# A nanobody against a DUF5318 domain-containing protein

The surface that this nanobody covered on its target, a DUF5318 domain-containing protein, was a set of strands bearing aromatic and aliphatic side chains, bordered by helices and acidic residues. All structures and changes in binding described here were computed, and none was measured.

Target sequence: MRSERQIVDYALQRRSLLAAVRAGRVRVAQVCDADPYLLRAAKFHGRATDVACPVCRKEQLTHVSWVFGEKLGSVSGSARTPDEITRMSGTEEEFTVHVVEVCRTCRWNHLVQSYALGRPPQPKRTRGSRPPDRRTAIE

Starting nanobody: QVQLVESGGGLVQAGGSLRLSCAASGSIAGAFIVGWYRQAPGKQRELVAAIFRNGTTYYADSVKGRFTLSRDNAKNTVYLQMNSLKPEDTAVYYCNVQRGGPYWGQGTQVTVSS

The predicted pose of the binder on its target:
């Protein structure tokens, strides 16, 4: 089973920003500014949620997940579906996922959370350690 | 149409610094993610660092602690400050936002001599 590590939650930043919008300190246009690429990623790689848009309340938000990792090669920096990310978690070295919520109606967008998946980095070990060789790895 | 222009490359000795700029024309200030990529001769283009609109960053392990991204949304410009440069950092550097497809500019050459 995959297990998210190093979780960053943006809920406090989101709440603060929405309070500023309600107070008139931040204009709706300044937060409903999803660019065309983000909207396209939401359409083709997004996952529907049950959460209503906090600004327009006309649709349920879509989550888009972006993956980053040096060992991901050309995949690094791309949007991926939940199924792809689940498969990557079982096969890849450590990478990070950044989850964004998007309203495709009014273009509200905000980071939701980020976390690490994949095999954890292997720190140096003194116990049982020796250089693995295919023929002598049991040493 | 949105156009991205990289600048700030050059020749520098190991241990030196450079600051790259990615200037956008048009409405790139709305770009959700801007990434810096590099490509050494004979190698695949790789993502070095990325910055989200809210300032959150990603760095590849090979550059973490040495490179710093920032963005100036008023000037529609993203900066990559590269410190403690190594010969392994030698490459053509590109910035990209994934607006309107996979456009890549000419990039800016960074050469780090030993």
């Amino acid at each position: 089973m995959r297990s998210e590590r190093q979780i960053v939650d943006y809920a406090l930043q989101r709440r603060s920003l929405l309070a500023a919008v309600r107070a008139g300190r931040v204009r709706v246009a300044q937060v409903c500014d999803a660019d065309p690429y983000l909207l396209r990623a939401a359409k083709f790689h997004g996952r529907a949620t049950d959460v209503a848009c906090p600004v327009c309340r006309k649709e349920q938000l879509t989550h888009v997940s972006w993956v980053f990792g040096e060992k991901l090669g050309s995949v690094s920096g791309s949007a991926r579906t939940p199924d792809e990310i689940t498969r990557m978690s079982g096969t890849e070295e450590e990478f990070t996922v950044h989850v964004v919520e998007v309203c495709r109606t009014c273009r509200w967008n905000h980071l939701v959370q980020s976390y690490a998946l994949g095999r954890p980095p292997q720190p140096k070990r003194t116990r049982g350690s020796r250089p693995p060789d295919r023929r002598t790895a049991i040493e | 149409q949105v156009q991205l222009v990289e600048s700030g490359g050059g020749l520098v000795q190991a241990g030196g610094s450079l600051r790259l700029s990615c200037a956008a024309s048009g409405s790139i200030a709305g770009a959700f993610i801007v990434g810096w990529y590099r490509q050494a001769p004979g190698k695949q283009r790789e993502l070095v660092a990325a910055i989200f609109r809210n300032g959150t960053t990603y760095y590849a392990d090979s550059v973490k602690g040495r490179f710093t991204l920032s963005r100036d949304n008023a000037k529609n410009t993203v900066y990559l400050q590269m410190n403690s440069l190594k010969p392994e950092d030698t490459a053509v550097y590109y910035c990209n936002v994934q607006r309107g497809g996979p456009y890549w500019g000419q990039g800016t050459q960074v050469t780090v001599s030993s």

Numbering is sequential along each chain and follows no antibody scheme. In the starting model, the binder's CDR1 lay against target Asp35, Leu38, Trp66 and Val100. CDR2 covered target Phe68, His98 and Leu111 and reached Asp33, while CDR3 touched Tyr37 and the framework met Phe68 and Glu70. Each mutant was made from the incumbent, the best nanobody up to that point.

## CDR2 along the strands

The first mutant was R53K+Y58W. Binder Arg53 had formed salt bridges with target Asp33 and Asp35 and hydrogen bonds to Asn109 and the Asp33 backbone. Binder Tyr58 had rested on target Phe68 and Gly69 and hydrogen-bonded to the Glu70 backbone. The pair was computed to be favorable and became the incumbent.

Lys53 kept the Asp33 salt bridge and the Asn109 bond, Trp58 kept the packing without the backbone bond, and binder Thr56 now met target Leu111. The broader indole may have compensated for the lost polar contacts, but neither replacement was tested alone.

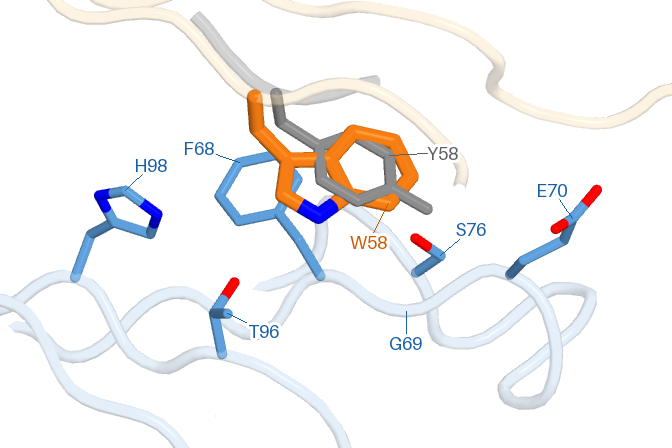
Y58W near target Phe68, Gly69 and Glu70, with the old side chain gray, the new one orange and target residues blue. Here and below, any dashes link polar atoms that lie close in one sampled model; the description keeps to bonds found in a majority of the models.

N54H replaced an asparagine that only grazed target Tyr10, Gln13 and Leu111. It was computed to be neutral and was not kept. His54 hydrogen-bonded to target Asn109 and lay against Leu111, but binder Phe52 lost its own contact with that leucine, so gain and loss may have cancelled.

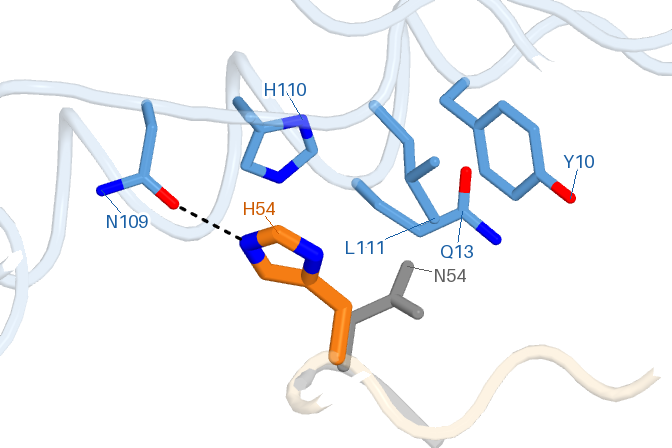
N54H beside target Tyr10, Gln13, Asn109 and Leu111.

N54V altered the same loosely engaged asparagine. It was expected to hurt, and Asn54 stayed. The valine did pack against target Leu111, so the contacts did not explain the loss. A beta-branched side chain may have suited the loop poorly.

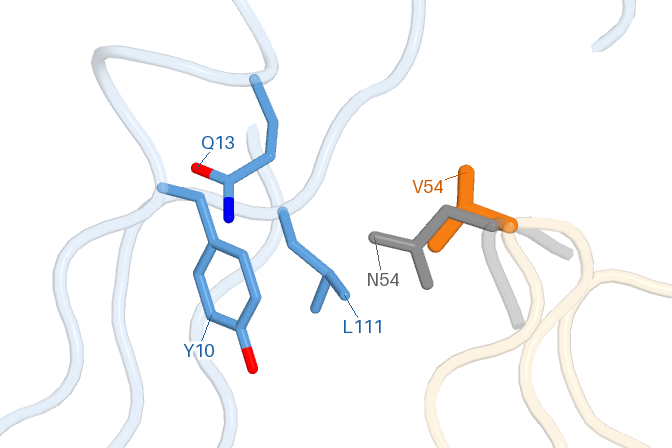
N54V beside target Tyr10, Gln13 and Leu111.

## CDR1 and the neighboring loops

F32Y+N54G changed Asn54 together with binder Phe32, whose ring lay against target Leu38 and Val100 and whose backbone hydrogen-bonded to Asp35. This mutant was expected to be a much weaker binder and was dropped. It could not be placed reliably on the target, leaving no contacts to interpret. The added hydroxyl may have fitted badly among nonpolar groups, or glycine may have loosened CDR2.

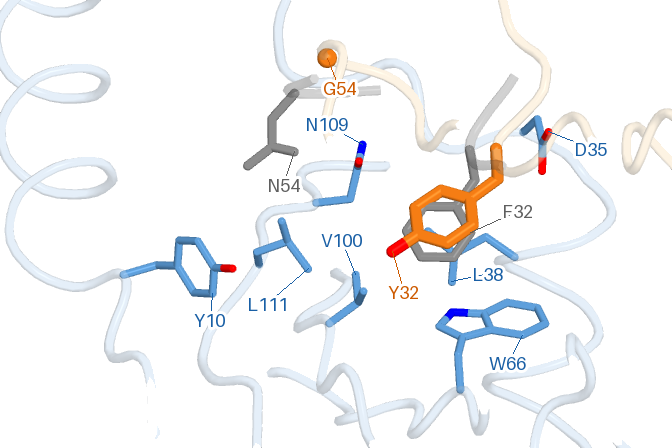
F32Y+N54G with target Tyr10, Asp35, Leu38, Val100 and Leu111.

A31Y put a large ring where alanine had scarcely reached target Asp35. It was expected to help and was carried forward. Tyr31 lay against target Asp35 and Tyr37, although binder Thr56 lost contact with target Leu111. Covering more of this rim was a plausible source of the gain in this background.

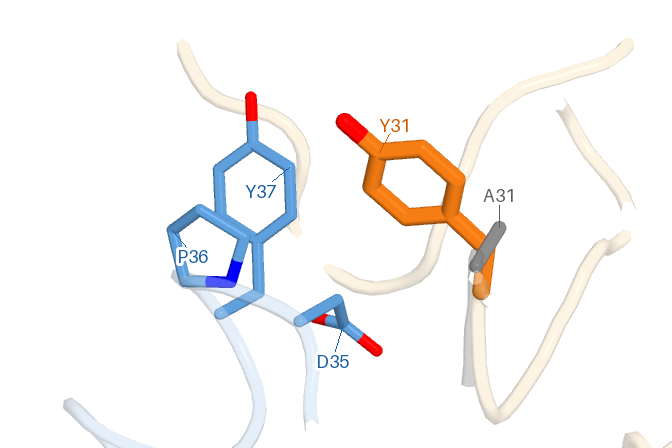
A31Y next to target Asp35, Pro36 and Tyr37.

Y31F+F52L removed the hydroxyl from that tyrosine and shrank binder Phe52, which sat on target Phe68 and His98. The combination was computed to be unfavorable, and the incumbent stood. Both new side chains kept their partners, but contacts shifted elsewhere, and binder Ser62 lost its backbone hydrogen bond to target Glu70. Leucine may have matched the target's rings less well than phenylalanine, though the missing hydroxyl could also have mattered.

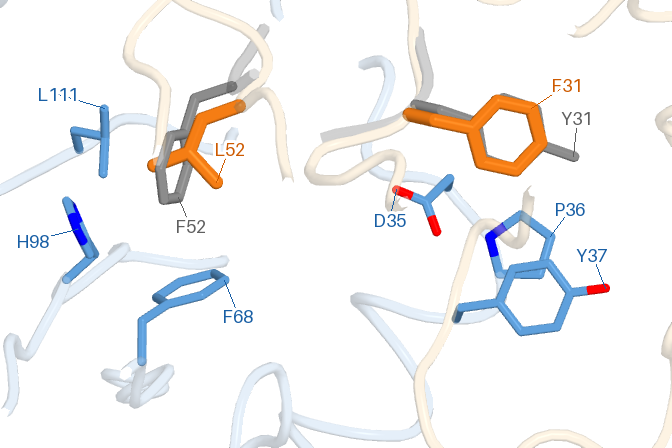
Y31F+F52L with target Asp35, Tyr37, Phe68 and His98.

In I33T+Q98M, both original residues touched target Trp66, and binder Gln98 also met target Gly77 and hydrogen-bonded to its backbone. The pair was expected to hurt greatly and was discarded. No dependable binding geometry emerged. A polar threonine against the tryptophan and the loss of the glutamine's amide were both possible causes.

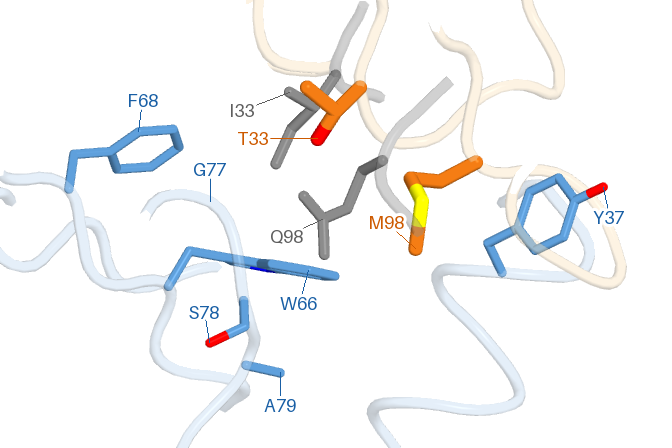
I33T+Q98M laid onto the earlier design's pose, near target Tyr37, Trp66 and Gly77.

I33L exchanged the isoleucine on target Trp66 for its isomer. Predicted binding was essentially unchanged, so Ile33 remained. Leucine touched target Phe68 as well as Trp66, suggesting that either aliphatic shape could serve on this aromatic surface.

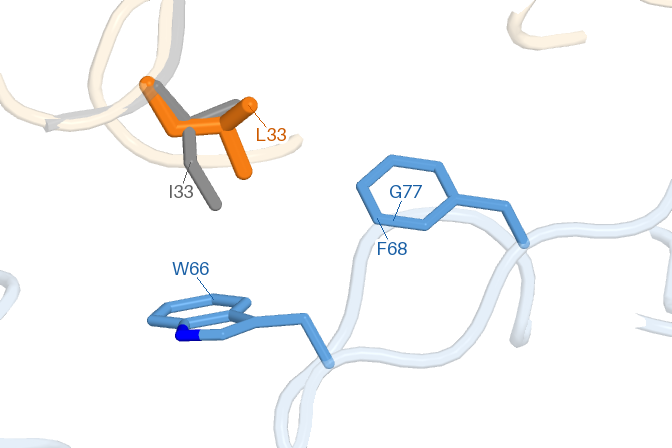
I33L against target Trp66, Phe68 and Gly77.

Next came F32N+R99I. Binder Phe32 by then contacted target Leu38, Val100 and Leu111, while binder Arg99 touched target Ser78 and lay near the like charge of Arg80. The mutant was expected to be a stronger binder and became the incumbent.

Asn32 retained the backbone bond to target Asp35 and the contact with Leu38, Ile99 settled against target Gly77, and binder Gln98 left target Trp66. Relief of charge repulsion may have outweighed the lost packing, but the two contributions could not be separated.

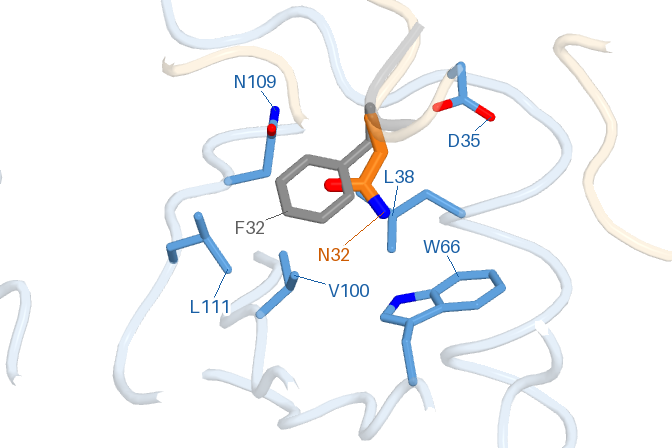
F32N among target Asp35, Leu38, Val100 and Leu111.

## CDR2 and CDR3 around the aromatic patch

K53M+I99F replaced the lysine bonded to target Asp33 and Asn109 and the isoleucine on target Gly77. It was computed to be strongly unfavorable and was rejected. The model gave no trustworthy complex. Methionine could not have supplied the lysine's salt bridge, although crowding by the new ring in CDR3 was another possibility.

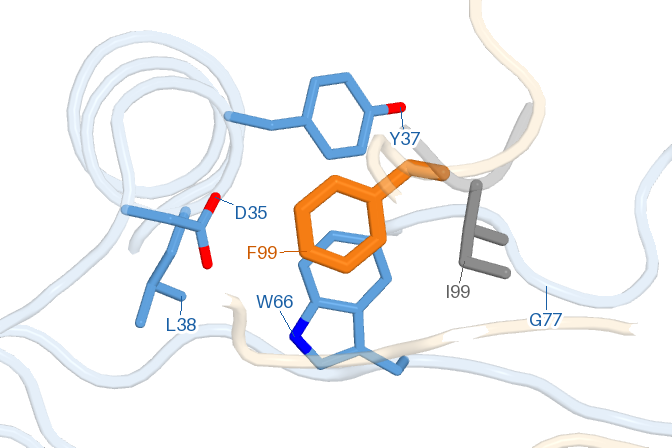
I99F laid onto the earlier design's pose, near target Tyr37, Trp66 and Gly77.

F52K changed only the ring lying on target Phe68, His98 and Leu111. The result was expected to be a far weaker binder, and Phe52 was retained. The mutant's position on the target was uncertain. Most likely, lysine both removed aromatic packing and brought a charge into a largely nonpolar site.

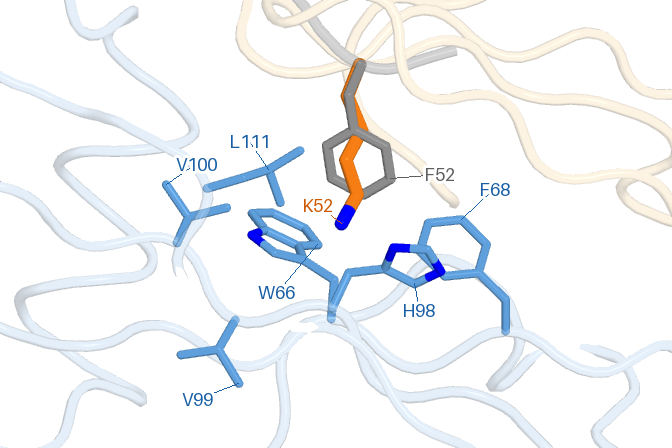
F52K laid onto the earlier design's pose, facing target Phe68, His98 and Leu111.

T56V+W58Y altered a threonine then hydrogen-bonded to target Tyr10 and reverted the tryptophan on target Phe68 and Gly69. It was expected to make little difference and was not adopted. Val56 packed against target Tyr10 and Leu111, and Tyr58 regained the bond to the target's Glu70 backbone. Either ring seemed workable at position 58, unless opposing effects of the replacements had cancelled.

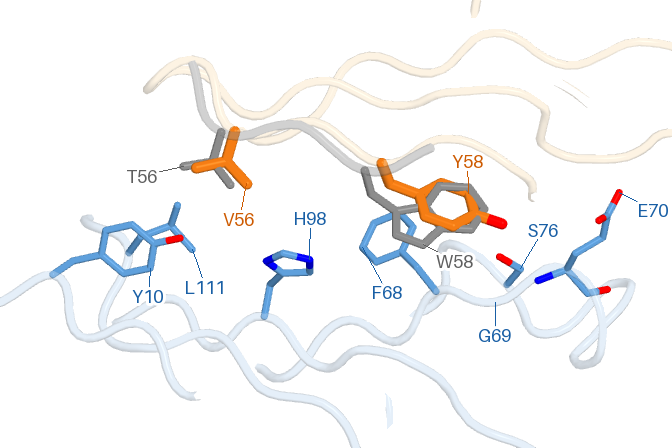
T56V+W58Y with target Tyr10, Phe68, Glu70 and Leu111.

## The acidic rim

Y31E replaced a tyrosine that now touched only target Asp35. It was computed to be roughly neutral, and the incumbent stayed. Glu31 sat close to that aspartate without an evident penalty for the like charge. Solvent may have screened the repulsion, and the tyrosine may have mattered less once it no longer reached target Tyr37.

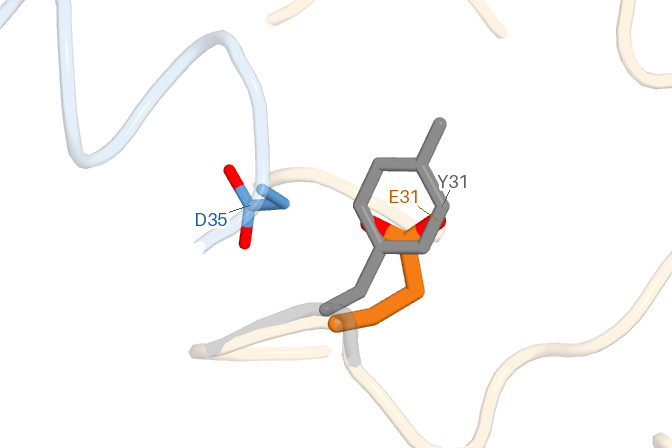
Y31E beside target Asp35.

G30A added a methyl group where glycine made only glancing contact with target Asp33 and Asp35. It was expected neither to help nor to hurt and was left behind. Ala30 rested on target Asp33, a contact apparently too small to matter.

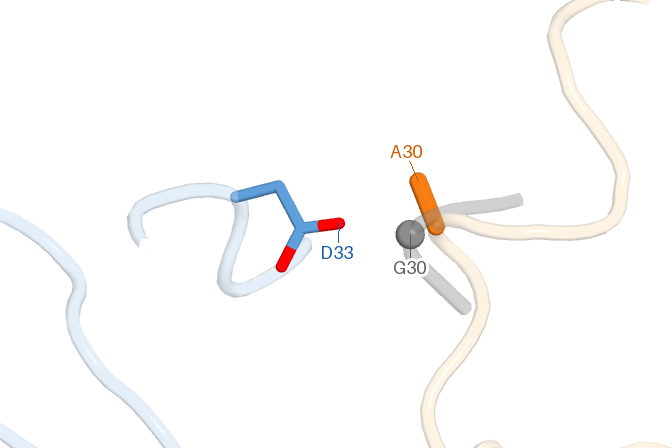
G30A beside target Asp33.

N32V+K53Y changed the asparagine at target Asp35 and Leu38, along with the lysine paired with target Asp33 and Asn109. It was computed to be highly unfavorable and was set aside. No convincing bound arrangement was found. As with the methionine mutant, position 53 had lost its positive charge, which pointed to the salt bridge, but each time a second replacement could have been responsible.

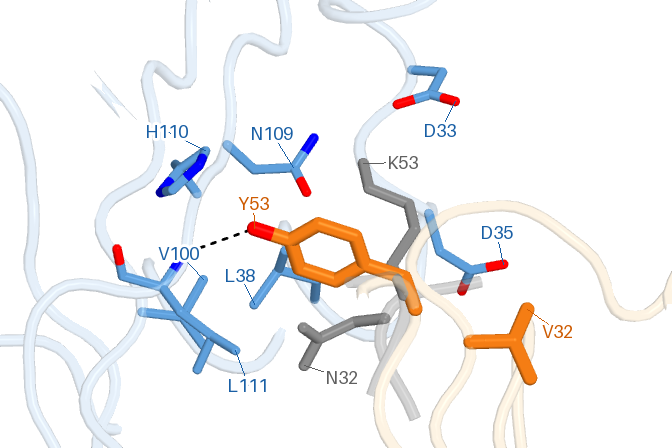
N32V+K53Y with target Asp33, Asp35, Leu38 and Asn109.

Y31V+N54D replaced the tyrosine on target Asp35 and an asparagine that by then hydrogen-bonded to target Gln13. Binding was predicted to be about the same, and neither replacement was kept. Val31 only brushed target Asp35, Asp54 only brushed target Tyr10 and Leu111, and binder Thr56 regained its contact with that leucine. The lost interactions were probably minor or offset by this packing.

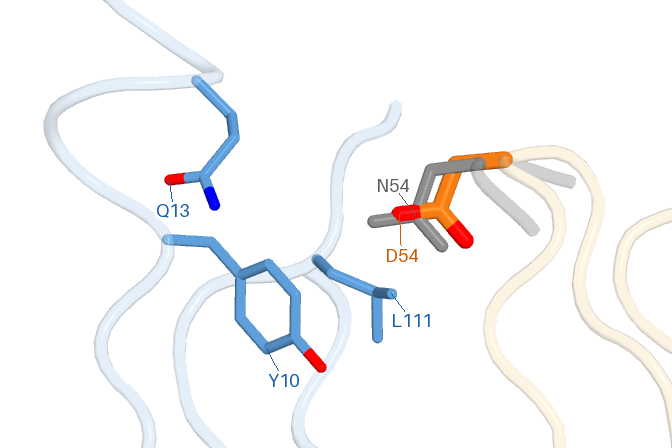
N54D near target Tyr10, Gln13 and Leu111.

## The interface as a whole

The best design carried A31Y+F32N+R53K+Y58W+R99I. It was expected to be a much stronger binder than the starting nanobody, and its interface was modelled with confidence.

Final sequence: QVQLVESGGGLVQAGGSLRLSCAASGSIAGYNIVGWYRQAPGKQRELVAAIFKNGTTWYADSVKGRFTLSRDNAKNTVYLQMNSLKPEDTAVYYCNVQIGGPYWGQGTQVTVSS

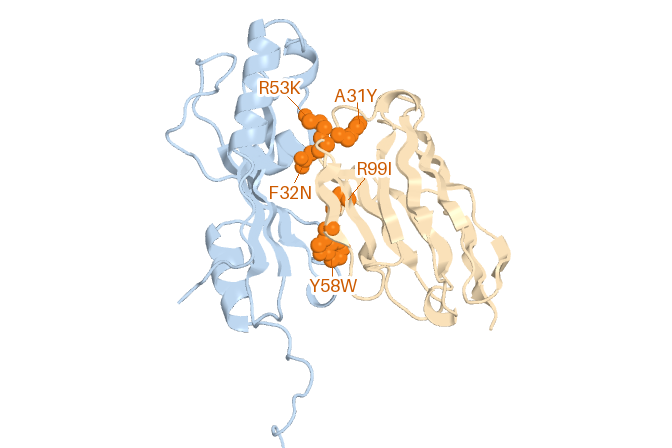
The final complex, with the target pale blue, the binder pale orange and side chains that differ from the start as orange spheres.

The predictions favored a nonpolar center over target Trp66, Phe68, His98 and Leu111. Binder Phe52 had the clearest support, flanked by isoleucine or leucine at 33 and an aromatic ring at 58. Binder Leu47 and Ala50 also covered this patch but were never varied.

Around that center, the favored designs had lysine at binder position 53, facing target Asp33 and Asn109, and a backbone hydrogen bond from position 32 to target Asp35. Asparagine at 32 and isoleucine at 99 were favored as a pair. Tyrosine was preferred to alanine at 31, though that position later tolerated other side chains.

The predictions argued most directly against lysine at 52 and valine at 54. On the less certain evidence of paired replacements, they also discouraged removing the positive charge at 53, shrinking Phe52 to leucine, and the combinations F32Y+N54G and I33T+Q98M.